Substitutions in a minibinder against a carrier domain-containing protein

Our target is a carrier domain-containing protein from the Microgenomates group.

Here is its sequence, which may be just one domain: MDQTAQSIYKRIAEIVSEVTGSELSDVTPSADLHEDLGMSEIEIAMLVSHIEDEFEILLPKREVKRMMNVFEPVRVANLVELVLEEV

And here is the starting minibinder: MSEVEREAIEVLREADQALEKGRDYPDTPENKRKLLFQLNLNIEDLEELAREVREGEIPEERREEILREIEDRKRQLEAFREEVRRA

Modelled complex:
Amino acid sequence: MDQTAQSIYKRIAEIVSEVTGSELSDVTPSADLHEDLGMSEIEIAMLVSHIEDEFEILLPKREVKRMMNVFEPVRVANLVELVLEEV
Amino acid sequence: MSEVEREAIEVLREADQALEKGRDYPDTPENKRKLLFQLNLNIEDLEELAREVREGEIPEERREEILREIEDRKRQLEAFREEVRRA
Repeated sequence: MDQTAQSIYKRIAEIVSEVTGSELSDVTPSADLHEDLGMSEIEIAMLVSHIEDEFEILLPKREVKRMMNVFEPVRVANLVELVLEEV
Repeated sequence: MSEVEREAIEVLREADQALEKGRDYPDTPENKRKLLFQLNLNIEDLEELAREVREGEIPEERREEILREIEDRKRQLEAFREEVRRA
């Protein structure tokens, strides 16, 4: 992961930790939002709002719906890549 | 392939995914709530897709085919949603 992506990852991991109460060390790049972090739809909405505020972007509506889909794996690394595409 | 047709493929895939994987979703009160939320999202997406298909510029035969697929999945999702609610 390059330095820009690593910087984005660290900021996202802090947001996830704040939203979920999870230990920062548990928010790894491979962690799945649903299976590993157990995020509810409310927590995912909070995560999206915090990311949009932190990075001053708007995440595409389709991607937000994908994050909400409990049957679709979405890893923290996928969020990093999504944010990279939007900044 | 038109943008509406690409969207139809994805929305229909997600509906099929929910119908296939939802039956094996662990039966707990929290997972029931998550499953019901997911099923409602799938139904809403199908309803939105139907409106876009009716308004879209696609061949009439293709439009009729997609609308039939939408209605079929919507009926299945609504039936499954009711089954989950009663369980």

Every structure and every effect on binding here is computed, not measured.

We begin with A18I+K21E, which is predicted to impair binding. In the starting design, our first template, A18 and K21 sit on helix 1 and rest against the target's F71. After the substitutions, the binder cannot be placed reliably on the target. Isoleucine may crowd the ring, or glutamate may cover it less well than lysine, but we cannot separate the two. We keep the template.

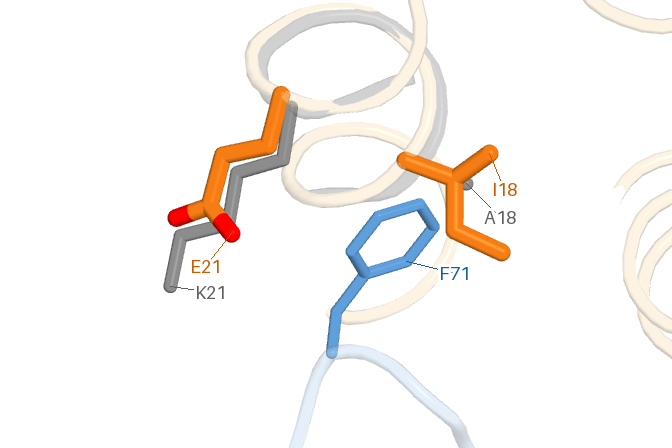
A18I+K21E laid onto the template's pose near target F71, with old side chains gray, new ones orange and target residues blue. Here and below, any dashes link polar atoms that lie close in one sampled model; only those that persist from model to model count as bonds in the text.

In round two, the predicted outcome of E14M is essentially no change. On helix 1, the binder gives up a salt bridge to target R62, and the methionine only grazes target N69. That suggests the bridge is dispensable here. The substitution is not kept.

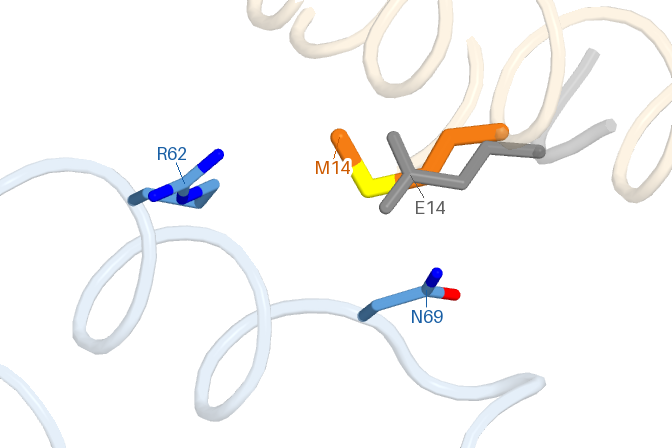
E14M, with target R62 and N69.

Round three modifies the binder through E14M+F37V, and its predicted affinity rises sharply. This time M14, in place of the bridge to R62, lies against target K65 and N69. On helix 2, F37 touched target E41 and M68, while the smaller valine touches only E41. Along helix 1, binder E3 and E7 gain salt bridges to target R62 and K65 respectively, and binder E10 meets R62. Binder D45 loses its bridge to K65.

Since E14M alone did little, F37V makes the difference, though it may need the methionine. Perhaps removing the bulky ring lets helix 1 settle against the target's basic residues. This becomes the template.

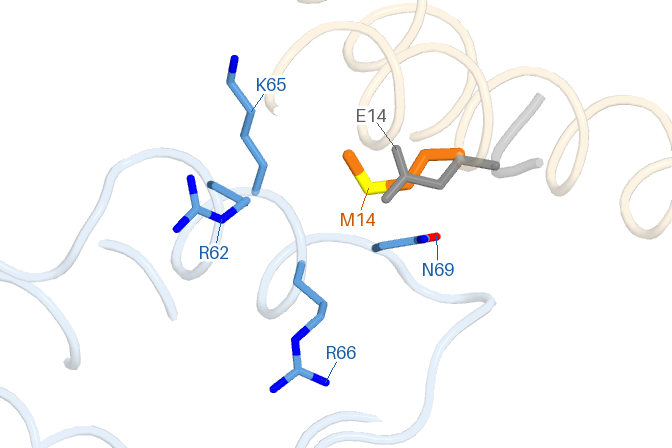
E14M in round three, with target R62, K65, R66 and N69.

Our note on round four, E3M+K21R, reads: a worse binder, by prediction. Both sites are on helix 1. Arginine keeps the contact with target F71 and adds a hydrogen bond to its backbone, but M3 loses the bridge to target R62 and finds no lasting partner. Elsewhere, binder D45 regains its bridge to target K65, while binder E10, M14 and E52 lose their interactions with target R62, K65 and K61 respectively. The losses seem to outweigh the gains, and the template stays.

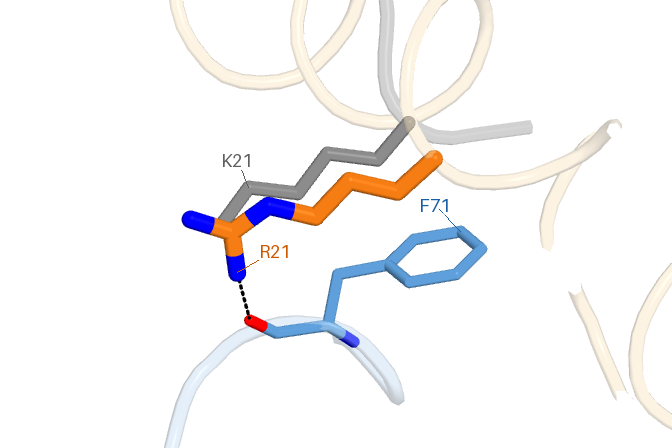
K21R, with target F71.

Basically, L35I+E48D in round five pushes predicted binding far downward. On helix 2, L35 touched target F71, and E48 bridged to target K61 and K65. Neither replacement holds a contact. Aspartate keeps the charge but is a carbon shorter, and isoleucine branches closer to the backbone, so lost reach could be the trouble at either site. We keep neither.

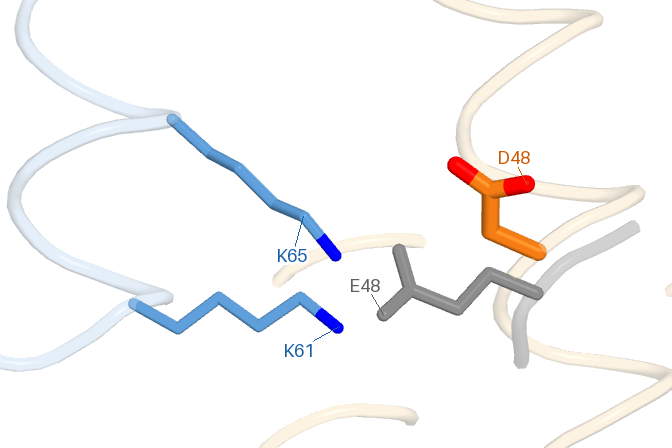
E48D, with target K61 and K65.

When introduced in round six, E3N+E10L has no clear effect on modelled binding. On helix 1, N3 gives up the bridge to target R62. Binder E10 touched R62 but sat near the like-charged target E72; leucine removes that charge and spreads across target R62, K65 and R66, whose long stems offer nonpolar surface. Binder E48 also loses its bridge to K65. Gains and losses may cancel, and the template is unchanged.

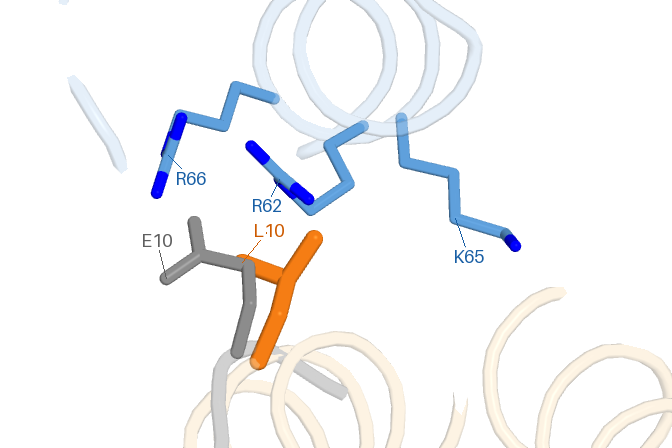
E10L, with target R62, K65 and R66.

In round seven, the computed outcome of Y25F is about the same binding. This binder loop residue leans on target F71 with either ring, so the tyrosine hydroxyl appears to add little. Tyrosine stays in the template.

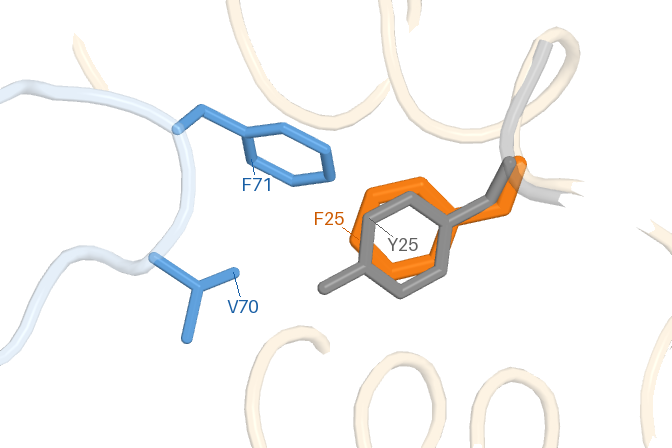
Y25F, with target V70 and F71.

Round eight alters helix 2 through Q38L, and predicted affinity holds steady. Glutamine hydrogen-bonded to the backbone of target V70 and touched V70 and F71. Leucine cannot make that bond and rests on target N69 and F71. Binder Y25 and K34 now reach V70, and binder L41 reaches target M68, but helix 1 loses its E3 and E7 bridges and the contact of M14 with target K65. It looks like an even trade, and we leave it behind.

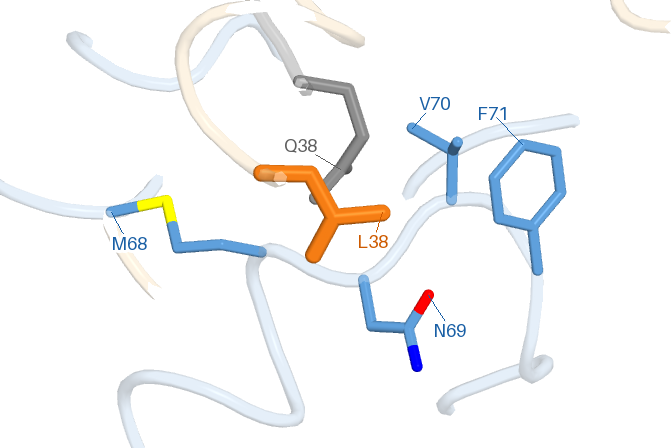
Q38L, with target M68, N69, V70 and F71.

For round nine, L41K, the prediction reads: probably a worse binder. The leucine on helix 2 only brushed target M68. Lysine forms a salt bridge with the target's E41, and binder Q17 gains a hydrogen bond to target E72. These contacts do not explain the decline, though partly burying a charge may cost more than its pairing returns. We keep leucine.

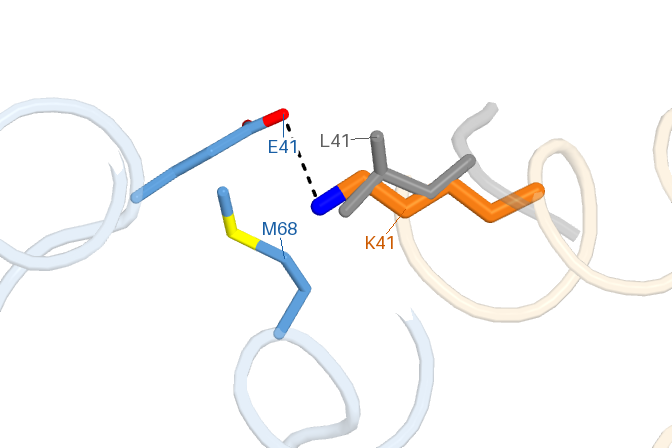
L41K, with target E41 and M68.

Put simply, D45N in round ten moves predicted binding upward. In the template, this helix 2 aspartate lies against target K65 without a salt bridge, and asparagine keeps that contact. Binder E7 gains a contact with target R62, while binder L35 leaves target F71. Plausibly, an unpaired charge near the binder's other acids is a burden that a neutral amide of similar size relieves. N45 joins the template.

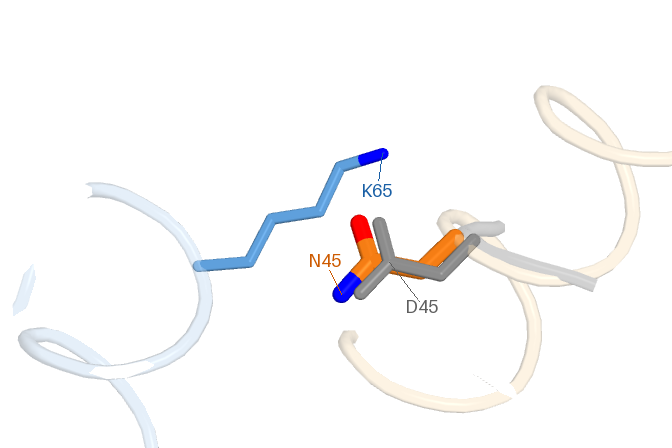
D45N, with target K65.

Introduced in round eleven, E52D has little effect on expected binding. The helix 2 glutamate bridged to target K61, which the shorter aspartate hardly reaches. That bridge apparently matters little, and the template stands.

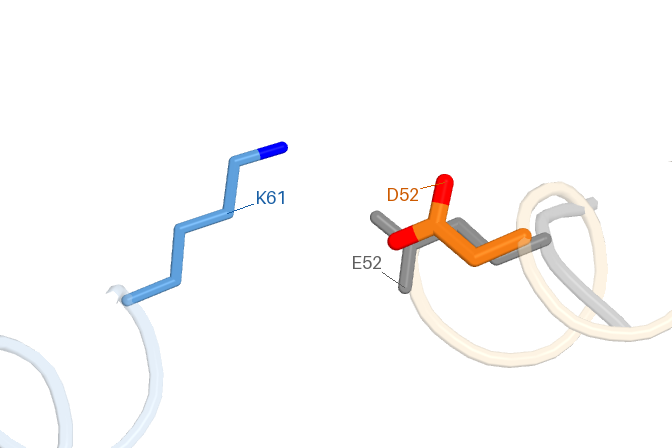
E52D, with target K61.

The predicted outcome of Q38N, in round twelve, is a loss. Asparagine still touches target V70 and F71, but hydrogen-bonds to target N69 instead of the V70 backbone. Binder L35 regains F71, while binder E7 and E10 stop packing against target R62, and binder L41 leaves target E41. Leucine was tolerated here on an earlier template, so the missing backbone bond is unlikely to be the whole story; the shorter amide may draw the binder into a poorer fit. We keep glutamine.

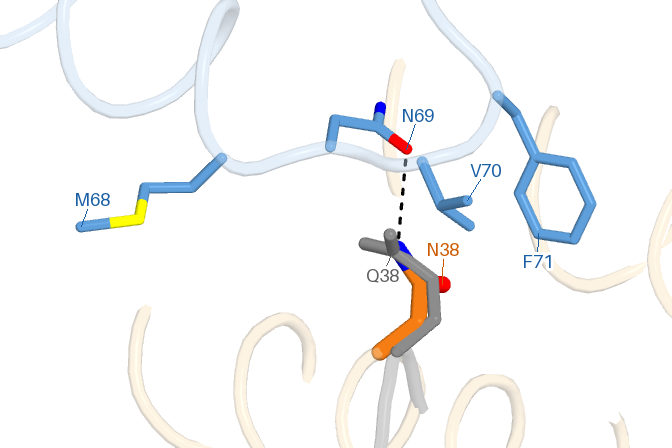
Q38N, with target M68, N69, V70 and F71.

Round thirteen changes the binder's loop through Y25Q, and modelled affinity rises. Glutamine rests on target F71, just as tyrosine and phenylalanine did, so the contacts offer no explanation. We can infer only that this position does not need an aromatic ring. Q25 goes into the template.

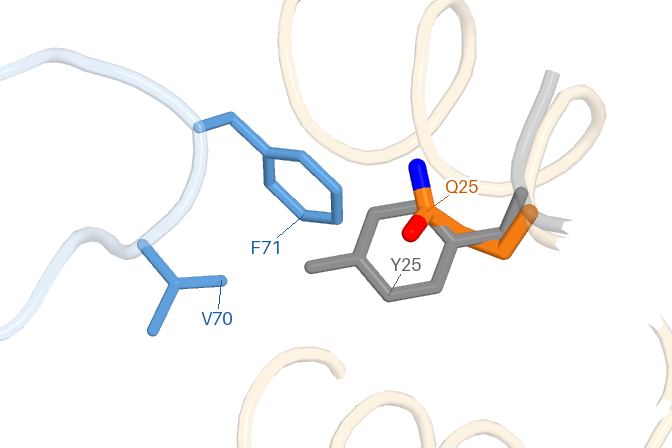
Y25Q, with target V70 and F71.

The note on round fourteen, A18W, reads: expected to bind far worse. Alanine on helix 1 sat directly against target F71, and with tryptophan no dependable arrangement of the complex emerges. Both variants that enlarge this residue end that way, which suggests there is room for little more than a methyl group. Alanine stays.

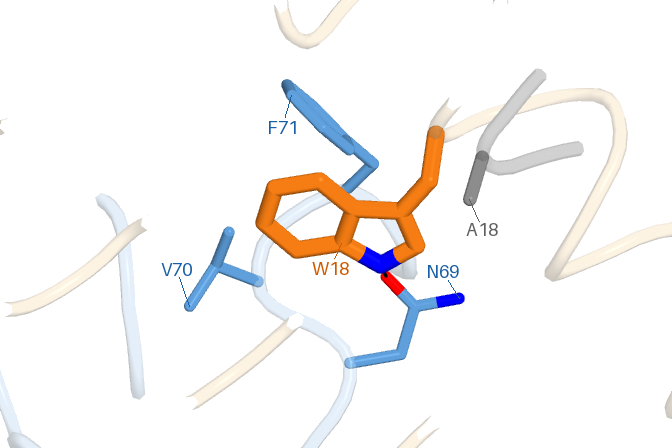
A18W, with target N69, V70 and F71.

Basically, E7I in round fifteen sends predicted binding steeply downward. The helix 1 glutamate lay along target R62 and bridged to target K65; with isoleucine, the binder's placement becomes uncertain. A branched hydrocarbon cannot pair with lysine, so we may have removed an anchor. The template keeps E7.

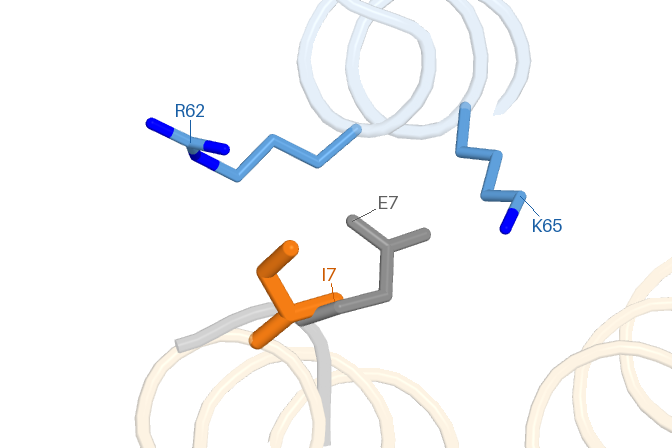
E7I laid onto the template's pose, with target R62 and K65.

When introduced in round sixteen, N45D greatly impairs predicted binding. This restores the original helix 2 residue, and both side chains touch target K65, so the contact alone does not account for it. Still, the result agrees with round ten and supports the idea that a negative charge is unwelcome here. We keep asparagine.

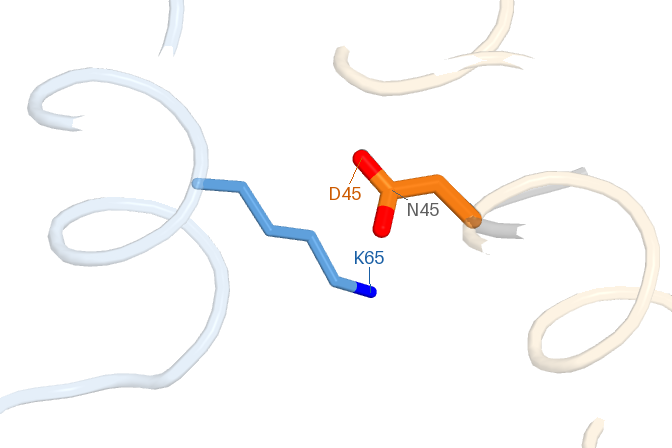
N45D, with target K65.

In round seventeen, the computed outcome of E3M+E10A is a large loss. On helix 1, E3 bridged to target R62, while E10 touched R62 and bridged to target R66. The variant has no trustworthy docked position. Replacing both acids was tolerated in round six, so perhaps leucine supplied packing that alanine cannot. But the template and residue 3 also differ, and we cannot blame either substitution alone. Neither is kept.

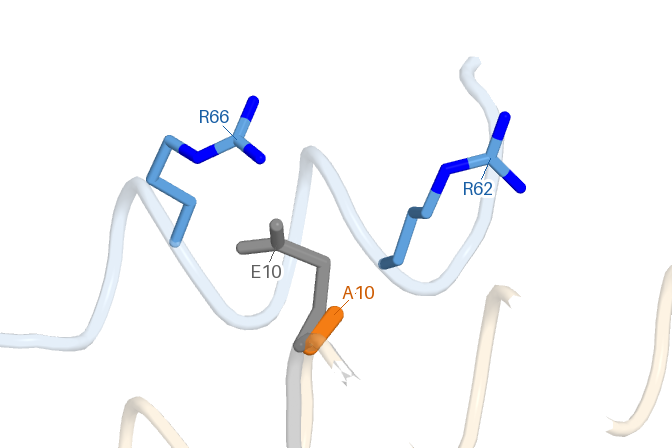
E10A laid onto the template's pose, with target R62 and R66.

The best design, then, is the template from round thirteen. It carries E14M+Y25Q+F37V+D45N, has a confidently modelled interface, and is predicted to bind far better than the start.

Here is its sequence: MSEVEREAIEVLRMADQALEKGRDQPDTPENKRKLLVQLNLNIENLEELAREVREGEIPEERREEILREIEDRKRQLEAFREEVRRA

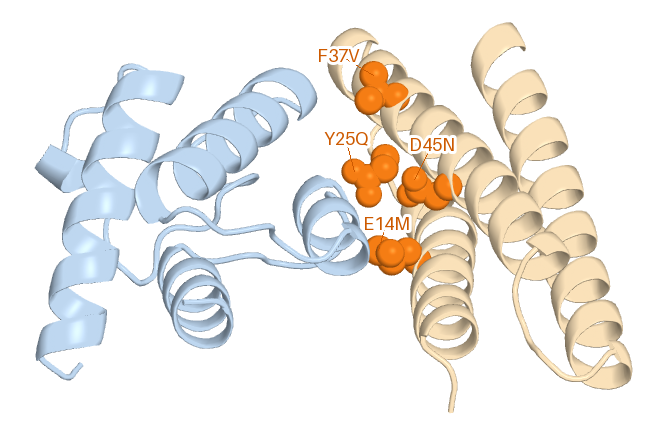
The whole final complex, with the target pale blue, the binder pale orange and the side chains that differ from the start as orange spheres.

So what does this target want? At its basic patch of R62, K65 and R66, the predictions favor long acidic side chains: binder E3, E7, E10 and E48, with the clearest evidence for E7. Beside them they favor neutral residues, with asparagine at binder position 45 against target K65, and methionine at 14 across target K65, R66 and N69. That methionine comes together with a small valine at binder position 37, facing target E41.

Around the target's F71, the predictions favor a tiny residue at binder position 18, glutamine at 25, and glutamine at 38 reaching the backbone of target M68 and V70, although leucine is tolerated there. Binder Q17 and K21 also surround the ring, and binder R13 pairs with target E72, but none of these was tested alone.

The predictions argue against bulk at binder position 18, aspartate at 45, lysine at 41, asparagine at 38, and stripping acids from helix 1 with nothing in return. They also warn us that a conservative-looking pair such as L35I+E48D can be costly, and that a new salt bridge need not improve predicted binding.